Engineer: What is the target, and where does the binder sit?

Analyst: It is a response regulator from Alphaproteobacteria, possibly just one domain. The site is a helical surface with adjoining loops, mixing hydrophobic and acidic side chains. Every structure and binding effect here is computed, not measured.

Engineer: The target sequence is: MARVLVVEDEFVIALNASMLLEDEGMLVDTAYDGAEALEMIVSNPPSLIVTDYMMPVMDGLELITALRRQGWRGPIILATAISEDRLPSNYKGGHDAYISKPYMAGDFVSLVKELLARAGQ

The starting 70-residue minibinder is: QRRFGDDDDERAYFARLFERLKERVDEFAREGNPELLRKVLRSLDDFGEMNPYYSAFVKAIKAFIRERLQ

A model of the two together, with the target as the first chain:
Amino acid sequence: MARVLVVEDEFVIALNASMLLEDEGMLVDTAYDGAEALEMIVSNPPSLIVTDYMMPVMDGLELITALRRQGWRGPIILATAISEDRLPSNYKGGHDAYISKPYMAGDFVSLVKELLARAGQ
Amino acid sequence: QRRFGDDDDERAYFARLFERLKERVDEFAREGNPELLRKVLRSLDDFGEMNPYYSAFVKAIKAFIRERLQ
């Protein structure tokens, strides 16, 4: 049973993402900023993380960087309205996939399933 | 490509979403964290701008949240 962590400070967006994945038979936890997400990941590592970029307290790029520095190696999707080519130049990459917000439900679900399948191989 | 089959399917989906949102609001209210409730209000403003067909639902949920901020 795959367990996904959705990191998103917009509660309606987070809940929508959670429901889409739960409808596919996944277990979903939500965190509403990067610091909360980091605590949850340490205590109960997920199979996959979906994170927004622009969040208070700790943004999604800071979260990704911290996770990779700490050795967490699972798949990470960066989901943001900011074009991938407009991410800060000092960000070294650490996400496995990018999806632009707003996204279609089918595209989002398919991307999550694809990365979960790669990780279980 | 359509995310939902027809208007009845979409309405049923969002009804489930709104009920779960109200449950989250009650949880945040019991925790005594008004900043989380204010964040939900801002997210509803964004949702309402993107989905004007649901403006009556947005207004109702915002009133529900404001009662809990008193």

The first trial mutates the binder with R20E and K39R. What happens?

Analyst: Predicted binding is reduced, with no reliable pose. The binder's Arg20, on helix 1, lies against target Leu15 and Met19 and forms a salt bridge with Glu22, while Lys39, on helix 2, touches target Phe11. Glutamate could repel Glu22, though either mutation may contribute.

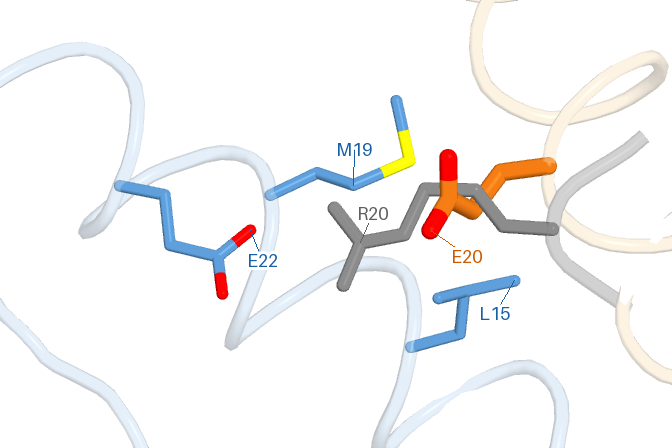
R20E beside target Leu15, Met19 and Glu22, with the old side chain gray, the new orange and target residues blue. Here and below, any dashes link polar atoms that lie close in one sampled model; the text follows the consensus of the predictions, so the two can differ.

Engineer: What about Y13V with R20K?

Analyst: The pair comes out behind in the prediction, and its placement is uncertain. Tyr13, on helix 1, hydrogen-bonds to target Asn16 and covers Met19. Valine may be too short there, and lysine keeps Arg20's charge but lacks its broad guanidinium group.

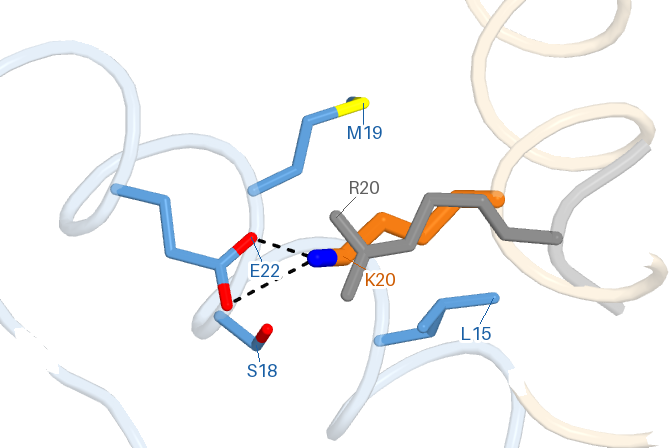
R20K near target Leu15, Met19 and Glu22.

Engineer: And R3N with L44I?

Analyst: Predicted binding is essentially unchanged, so the incumbent, our best design so far, stays. Asn3 gives up the loop's contact with target Ala105, while Ile44 on helix 2 meets target Val12, which leucine only grazes. These may offset each other.

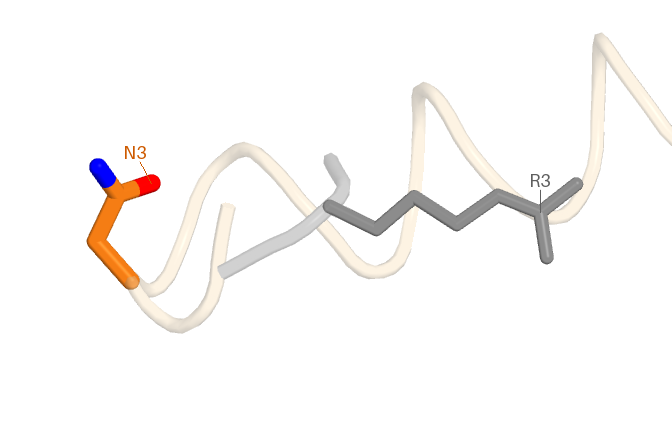
R3N with the old binder overlaid on the new pose, and no target residue close enough to draw.

Engineer: How do Y13E and R20Q fare?

Analyst: The predicted effect is negative, and no dependable pose emerges. The ring over target Met19 and the charge facing target Glu22 both go, and either loss could matter.

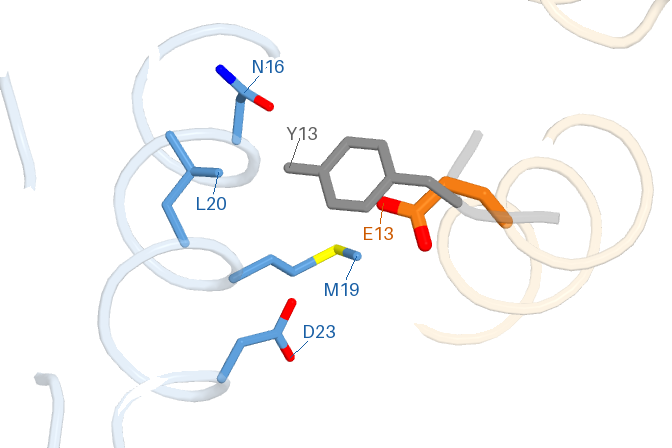
Y13E, overlaid on the earlier pose, near target Asn16, Met19, Leu20 and Asp23.

Engineer: Next, R16A and V40S?

Analyst: This variant is predicted to bind more weakly, without a clear placement. Arg16 on helix 1 pairs with target Asp23 and touches Met19, and Val40 on helix 2 meets target Phe11. The smaller replacements probably cannot supply that charge and hydrophobic cover.

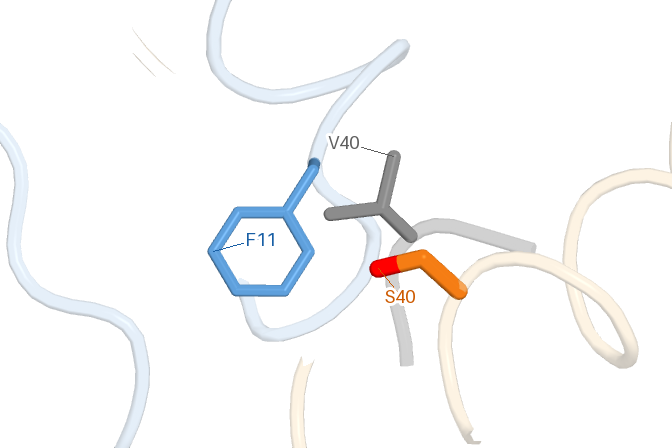
V40S, overlaid on the earlier pose, beside target Phe11.

Engineer: What about K39I with V40Y?

Analyst: They come out behind in the prediction, leaving the pose unresolved. Both original residues rest against target Phe11, and a branched isoleucine beside a bulky tyrosine may fit it poorly.

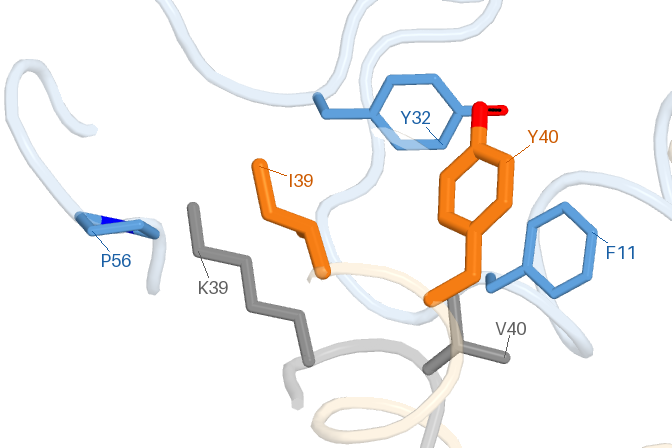
V40Y and K39I near target Phe11, Tyr32 and Pro56.

Engineer: And L44E with D46A?

Analyst: Predicted binding is reduced, and the model cannot place the binder reliably. Alanine removes a helix 2 charge close to target Glu10, which seems harmless, but glutamate introduces one where leucine brushes hydrophobic target Val12. That is a plausible cost, though not isolated.

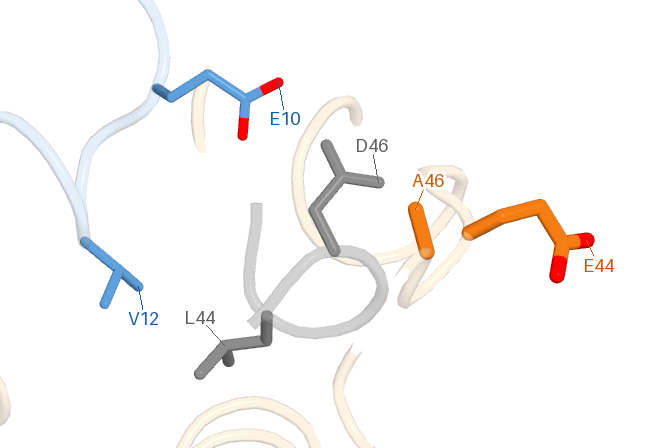
D46A and L44E, overlaid on the earlier pose, near target Glu10 and Val12.

Engineer: What do Q1D and R16K do?

Analyst: Their predicted effect is negative, with no trustworthy pose. The terminal Gln1 hardly reaches target Met104, and lysine could in principle still pair with target Asp23, so the contacts leave this unexplained.

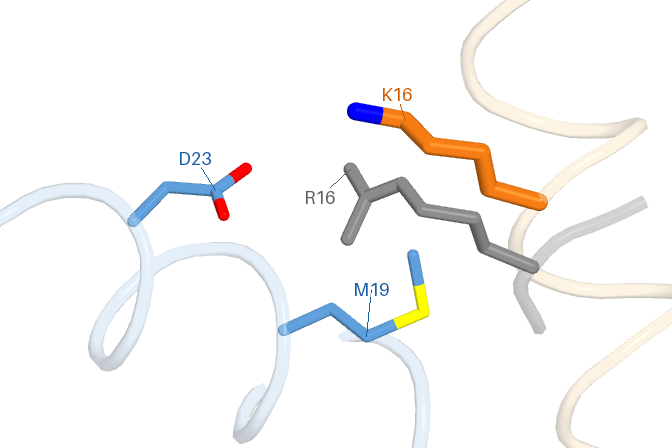
R16K beside target Met19 and Asp23.

Engineer: Next, Y13F and M50W?

Analyst: Predicted binding is improved, and this becomes the incumbent. Phe13 gives up the hydrogen bonds to target Asn16 and lies on Met19 and Leu20. On helix 2, Trp50 reaches target Ile13 and Pro102, where methionine has no stable contact. The binder's Leu21 and Ser43 also settle against target Val12, though Ser43 loses its bond to Glu10. Broader hydrophobic packing probably outweighs the lost bonds.

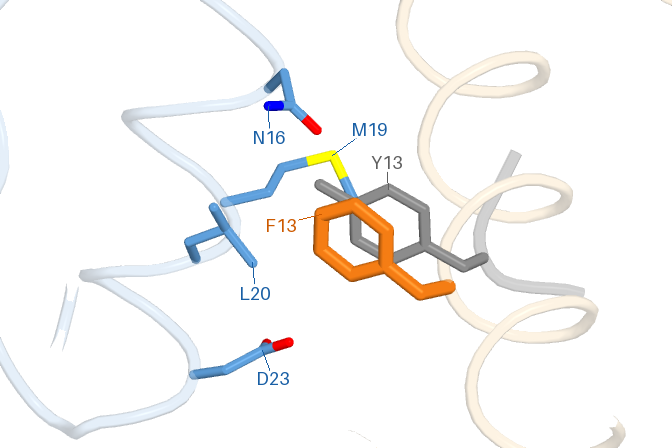
Y13F near target Asn16, Met19, Leu20 and Asp23.

Engineer: What about R3Y with D46T?

Analyst: The design is predicted to bind much more tightly, and both mutations carry forward. In the incumbent, Arg3 pairs with target Glu24 and touches Gly106 and Val109, but sits near positive Lys113. Tyr3 hydrogen-bonds to Glu24 and extends the packing to target Leu20 and Ala105. Thr46 replaces a like-charge encounter with a hydrogen bond to target Glu10, and touches Ile13. Both plausibly relieve repulsion while adding contact.

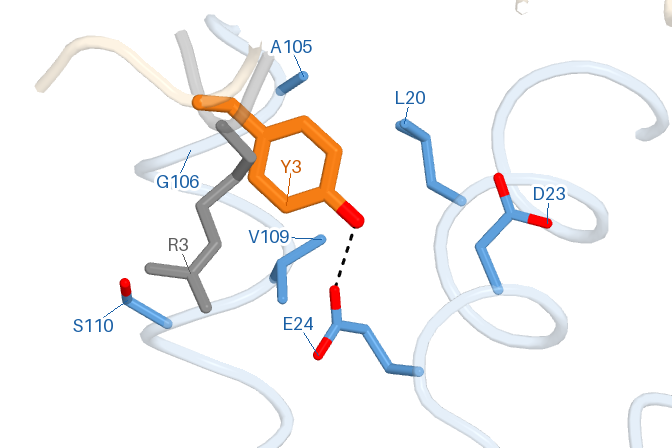
R3Y among target Leu20, Glu24, Ala105, Gly106 and Val109.

Engineer: And R2N with R24M?

Analyst: The pair comes out ahead in the prediction and gives the new incumbent. Loop position 2 has no lasting target contact either way. On helix 1, Met24 touches target Phe11 as arginine does, perhaps suiting the ring better without a charge. The binder's Phe4 also gains contact with target Leu20 and Ala105.

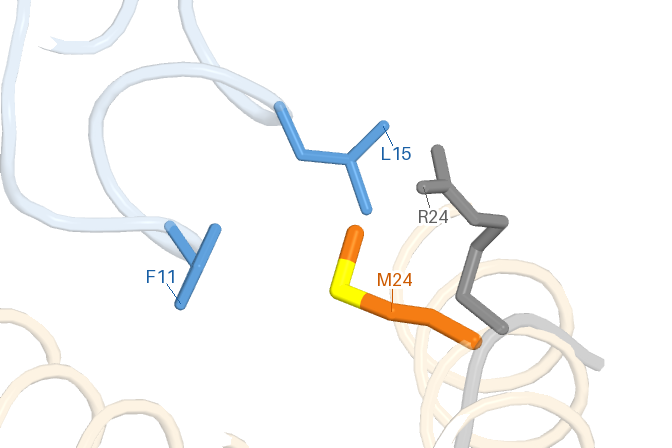
R24M beside target Phe11 and Leu15.

Engineer: How do F47R and W50L fare?

Analyst: Predicted binding is sharply reduced. The incumbent's Trp50 spans target Ile13, Lys101, Pro102 and Tyr103, whereas leucine holds none of them, and Thr46 also leaves Ile13. Arg47 on helix 2 still meets target Val12, but brings charge to a hydrophobic spot. Both could hurt.

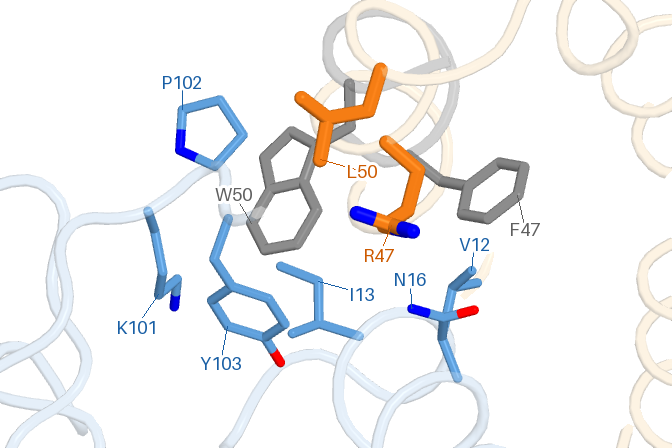
W50L and F47R near target Val12, Ile13, Lys101, Pro102 and Tyr103.

Engineer: Next, Y3L and K39V?

Analyst: The predicted effect is strongly negative. Leu3 keeps target Ala105 and Val109 but loses Leu20, Gly106 and the bond to Glu24. The binder's Phe4 and Leu17 lose contacts too. Val39 still touches target Phe11, so the shrunken loop interface is the likelier cause.

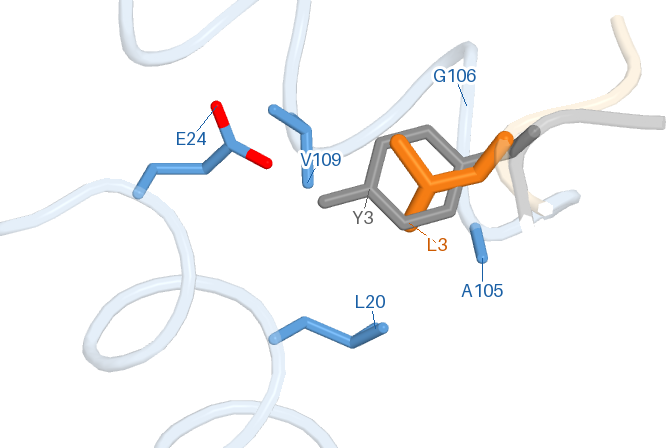
Y3L near target Leu20, Glu24, Ala105, Gly106 and Val109.

Engineer: What about R20I with L21Y?

Analyst: They come out far behind in the prediction, with no reliable placement. Isoleucine cannot form the salt bridge to target Glu22, and tyrosine may crowd the space that Leu21 on helix 1 fills against target Val12 and Leu15.

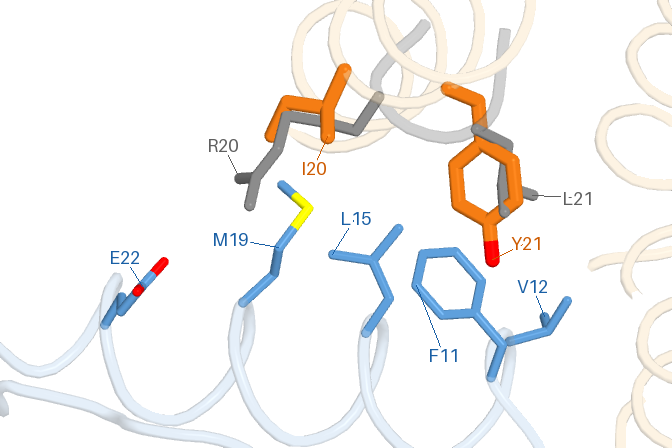
L21Y and R20I near target Val12, Leu15, Met19 and Glu22.

Engineer: And L17N with S43H?

Analyst: Predicted binding is greatly reduced, and the pose is uncertain. Leu17 on helix 1 covers target Leu15, Asn16 and Met19, while Ser43 on helix 2 hydrogen-bonds to the backbone of target Phe11 and Val12. Asparagine may be too polar for the first role and histidine too bulky for the second.

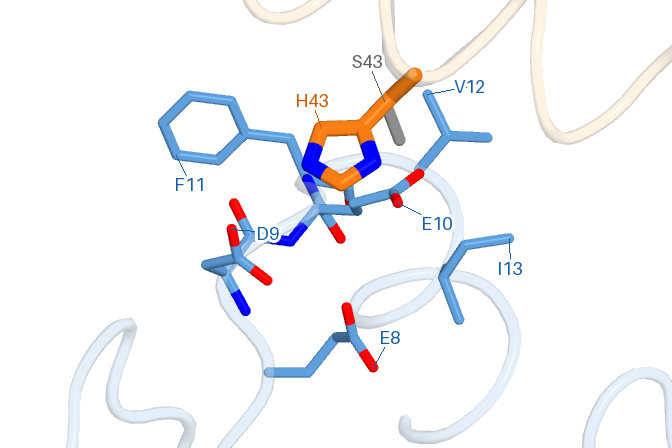
S43H, overlaid on the earlier pose, near target Glu10, Phe11 and Val12.

Engineer: What do R20Y and W50V do?

Analyst: This variant is predicted to bind far more weakly. Tyr20 keeps target Leu15 and Met19 but loses the Glu22 salt bridge. Val50 reaches only target Pro102, and Thr46 slips off Ile13. Lost charge pairing and lost coverage may share the blame.

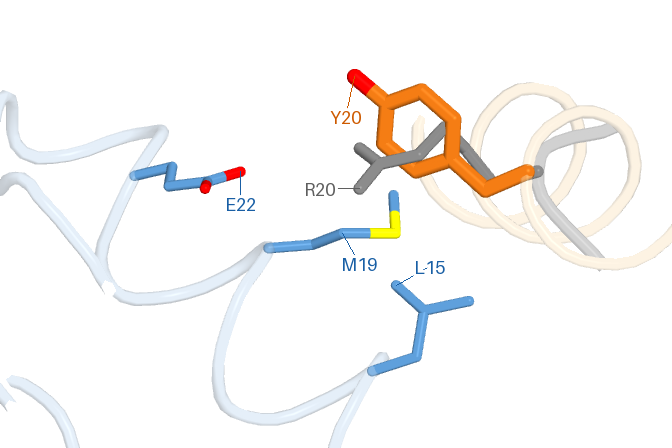
R20Y beside target Leu15, Met19 and Glu22.

Engineer: Next, S43E and L44I?

Analyst: The predicted effect is negative. Glu43 keeps the backbone bonds but puts negative charge beside target Glu10, and Thr46 loses Glu10 and Ile13. Ile44 only skims target Val12, and a new bond from Lys39 to the backbone of target Asp9 does not compensate. Repulsion seems likelier than Ile44, which appears earlier in a neutral pair.

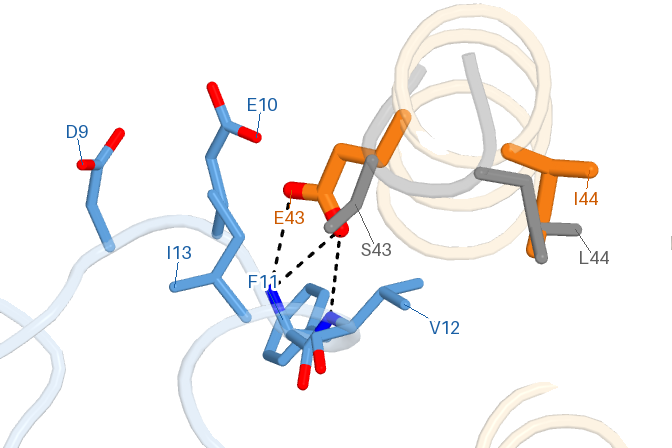
S43E and L44I near target Asp9, Glu10, Val12 and Ile13.

Engineer: And Y3F with F47M?

Analyst: They come out far behind in the prediction. Phe3 lacks the hydroxyl that bonds to target Glu24, and loses Leu20 and Ala105. Met47 keeps target Val12 and adds Asn16, which the binder's Leu17 loses. The hydroxyl may position the ring, though Met47 could contribute.

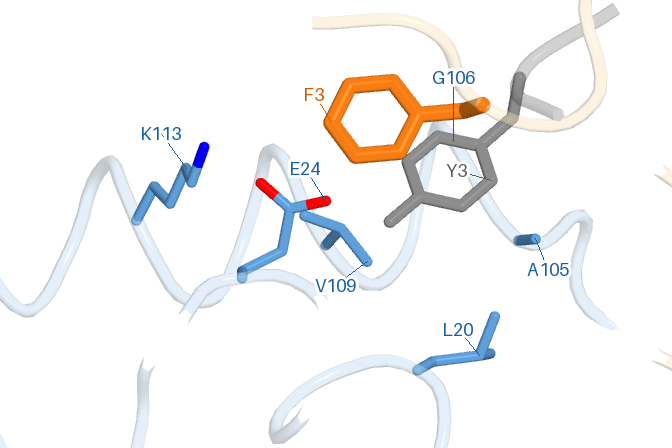
Y3F near target Leu20, Glu24, Ala105, Gly106 and Val109.

Engineer: Which design is best overall?

Analyst: The one carrying R2N, R3Y, Y13F, R24M, D46T and M50W. It is predicted to bind much more tightly than the start, with a confidently modelled interface.

Its sequence is: QNYFGDDDDERAFFARLFERLKEMVDEFAREGNPELLRKVLRSLDTFGEWNPYYSAFVKAIKAFIRERLQ

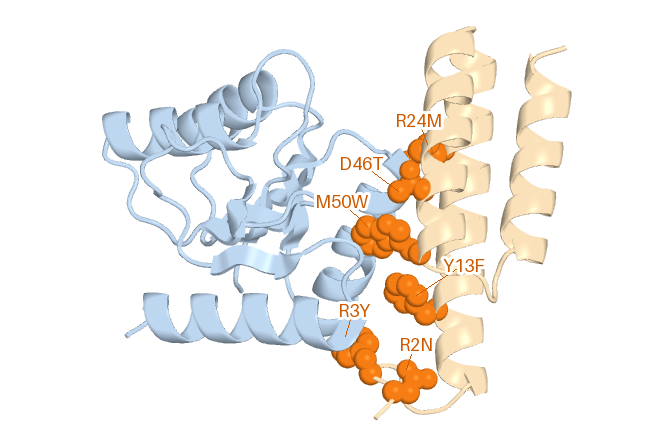
The final complex, with the target pale blue, the binder pale orange and side chains that differ from the start as orange spheres.

Engineer: What does this target want from a binder?

Analyst: Mutations come in pairs, so individual preferences are inferences. The predictions favor large aromatics at the binder's edges: Tyr3 on the target's Ala105 patch with its hydroxyl to Glu24, and Trp50 across target Ile13 and the Pro102 loop. Between them, they favor hydrophobic Phe13, Leu17, Leu21, Met24, Val40, Leu44 and Phe47 over target Phe11, Val12, Leu15, Met19 and Leu20.

They also favor Arg16 and Arg20 facing target Asp23 and Glu22, small Ser43 against the target backbone, and neutral Thr46 beside target Glu10. They disfavor shrinking the aromatics, replacing those arginines, crowding target Phe11 and Val12, and placing negative charge near target Glu10 or Glu22.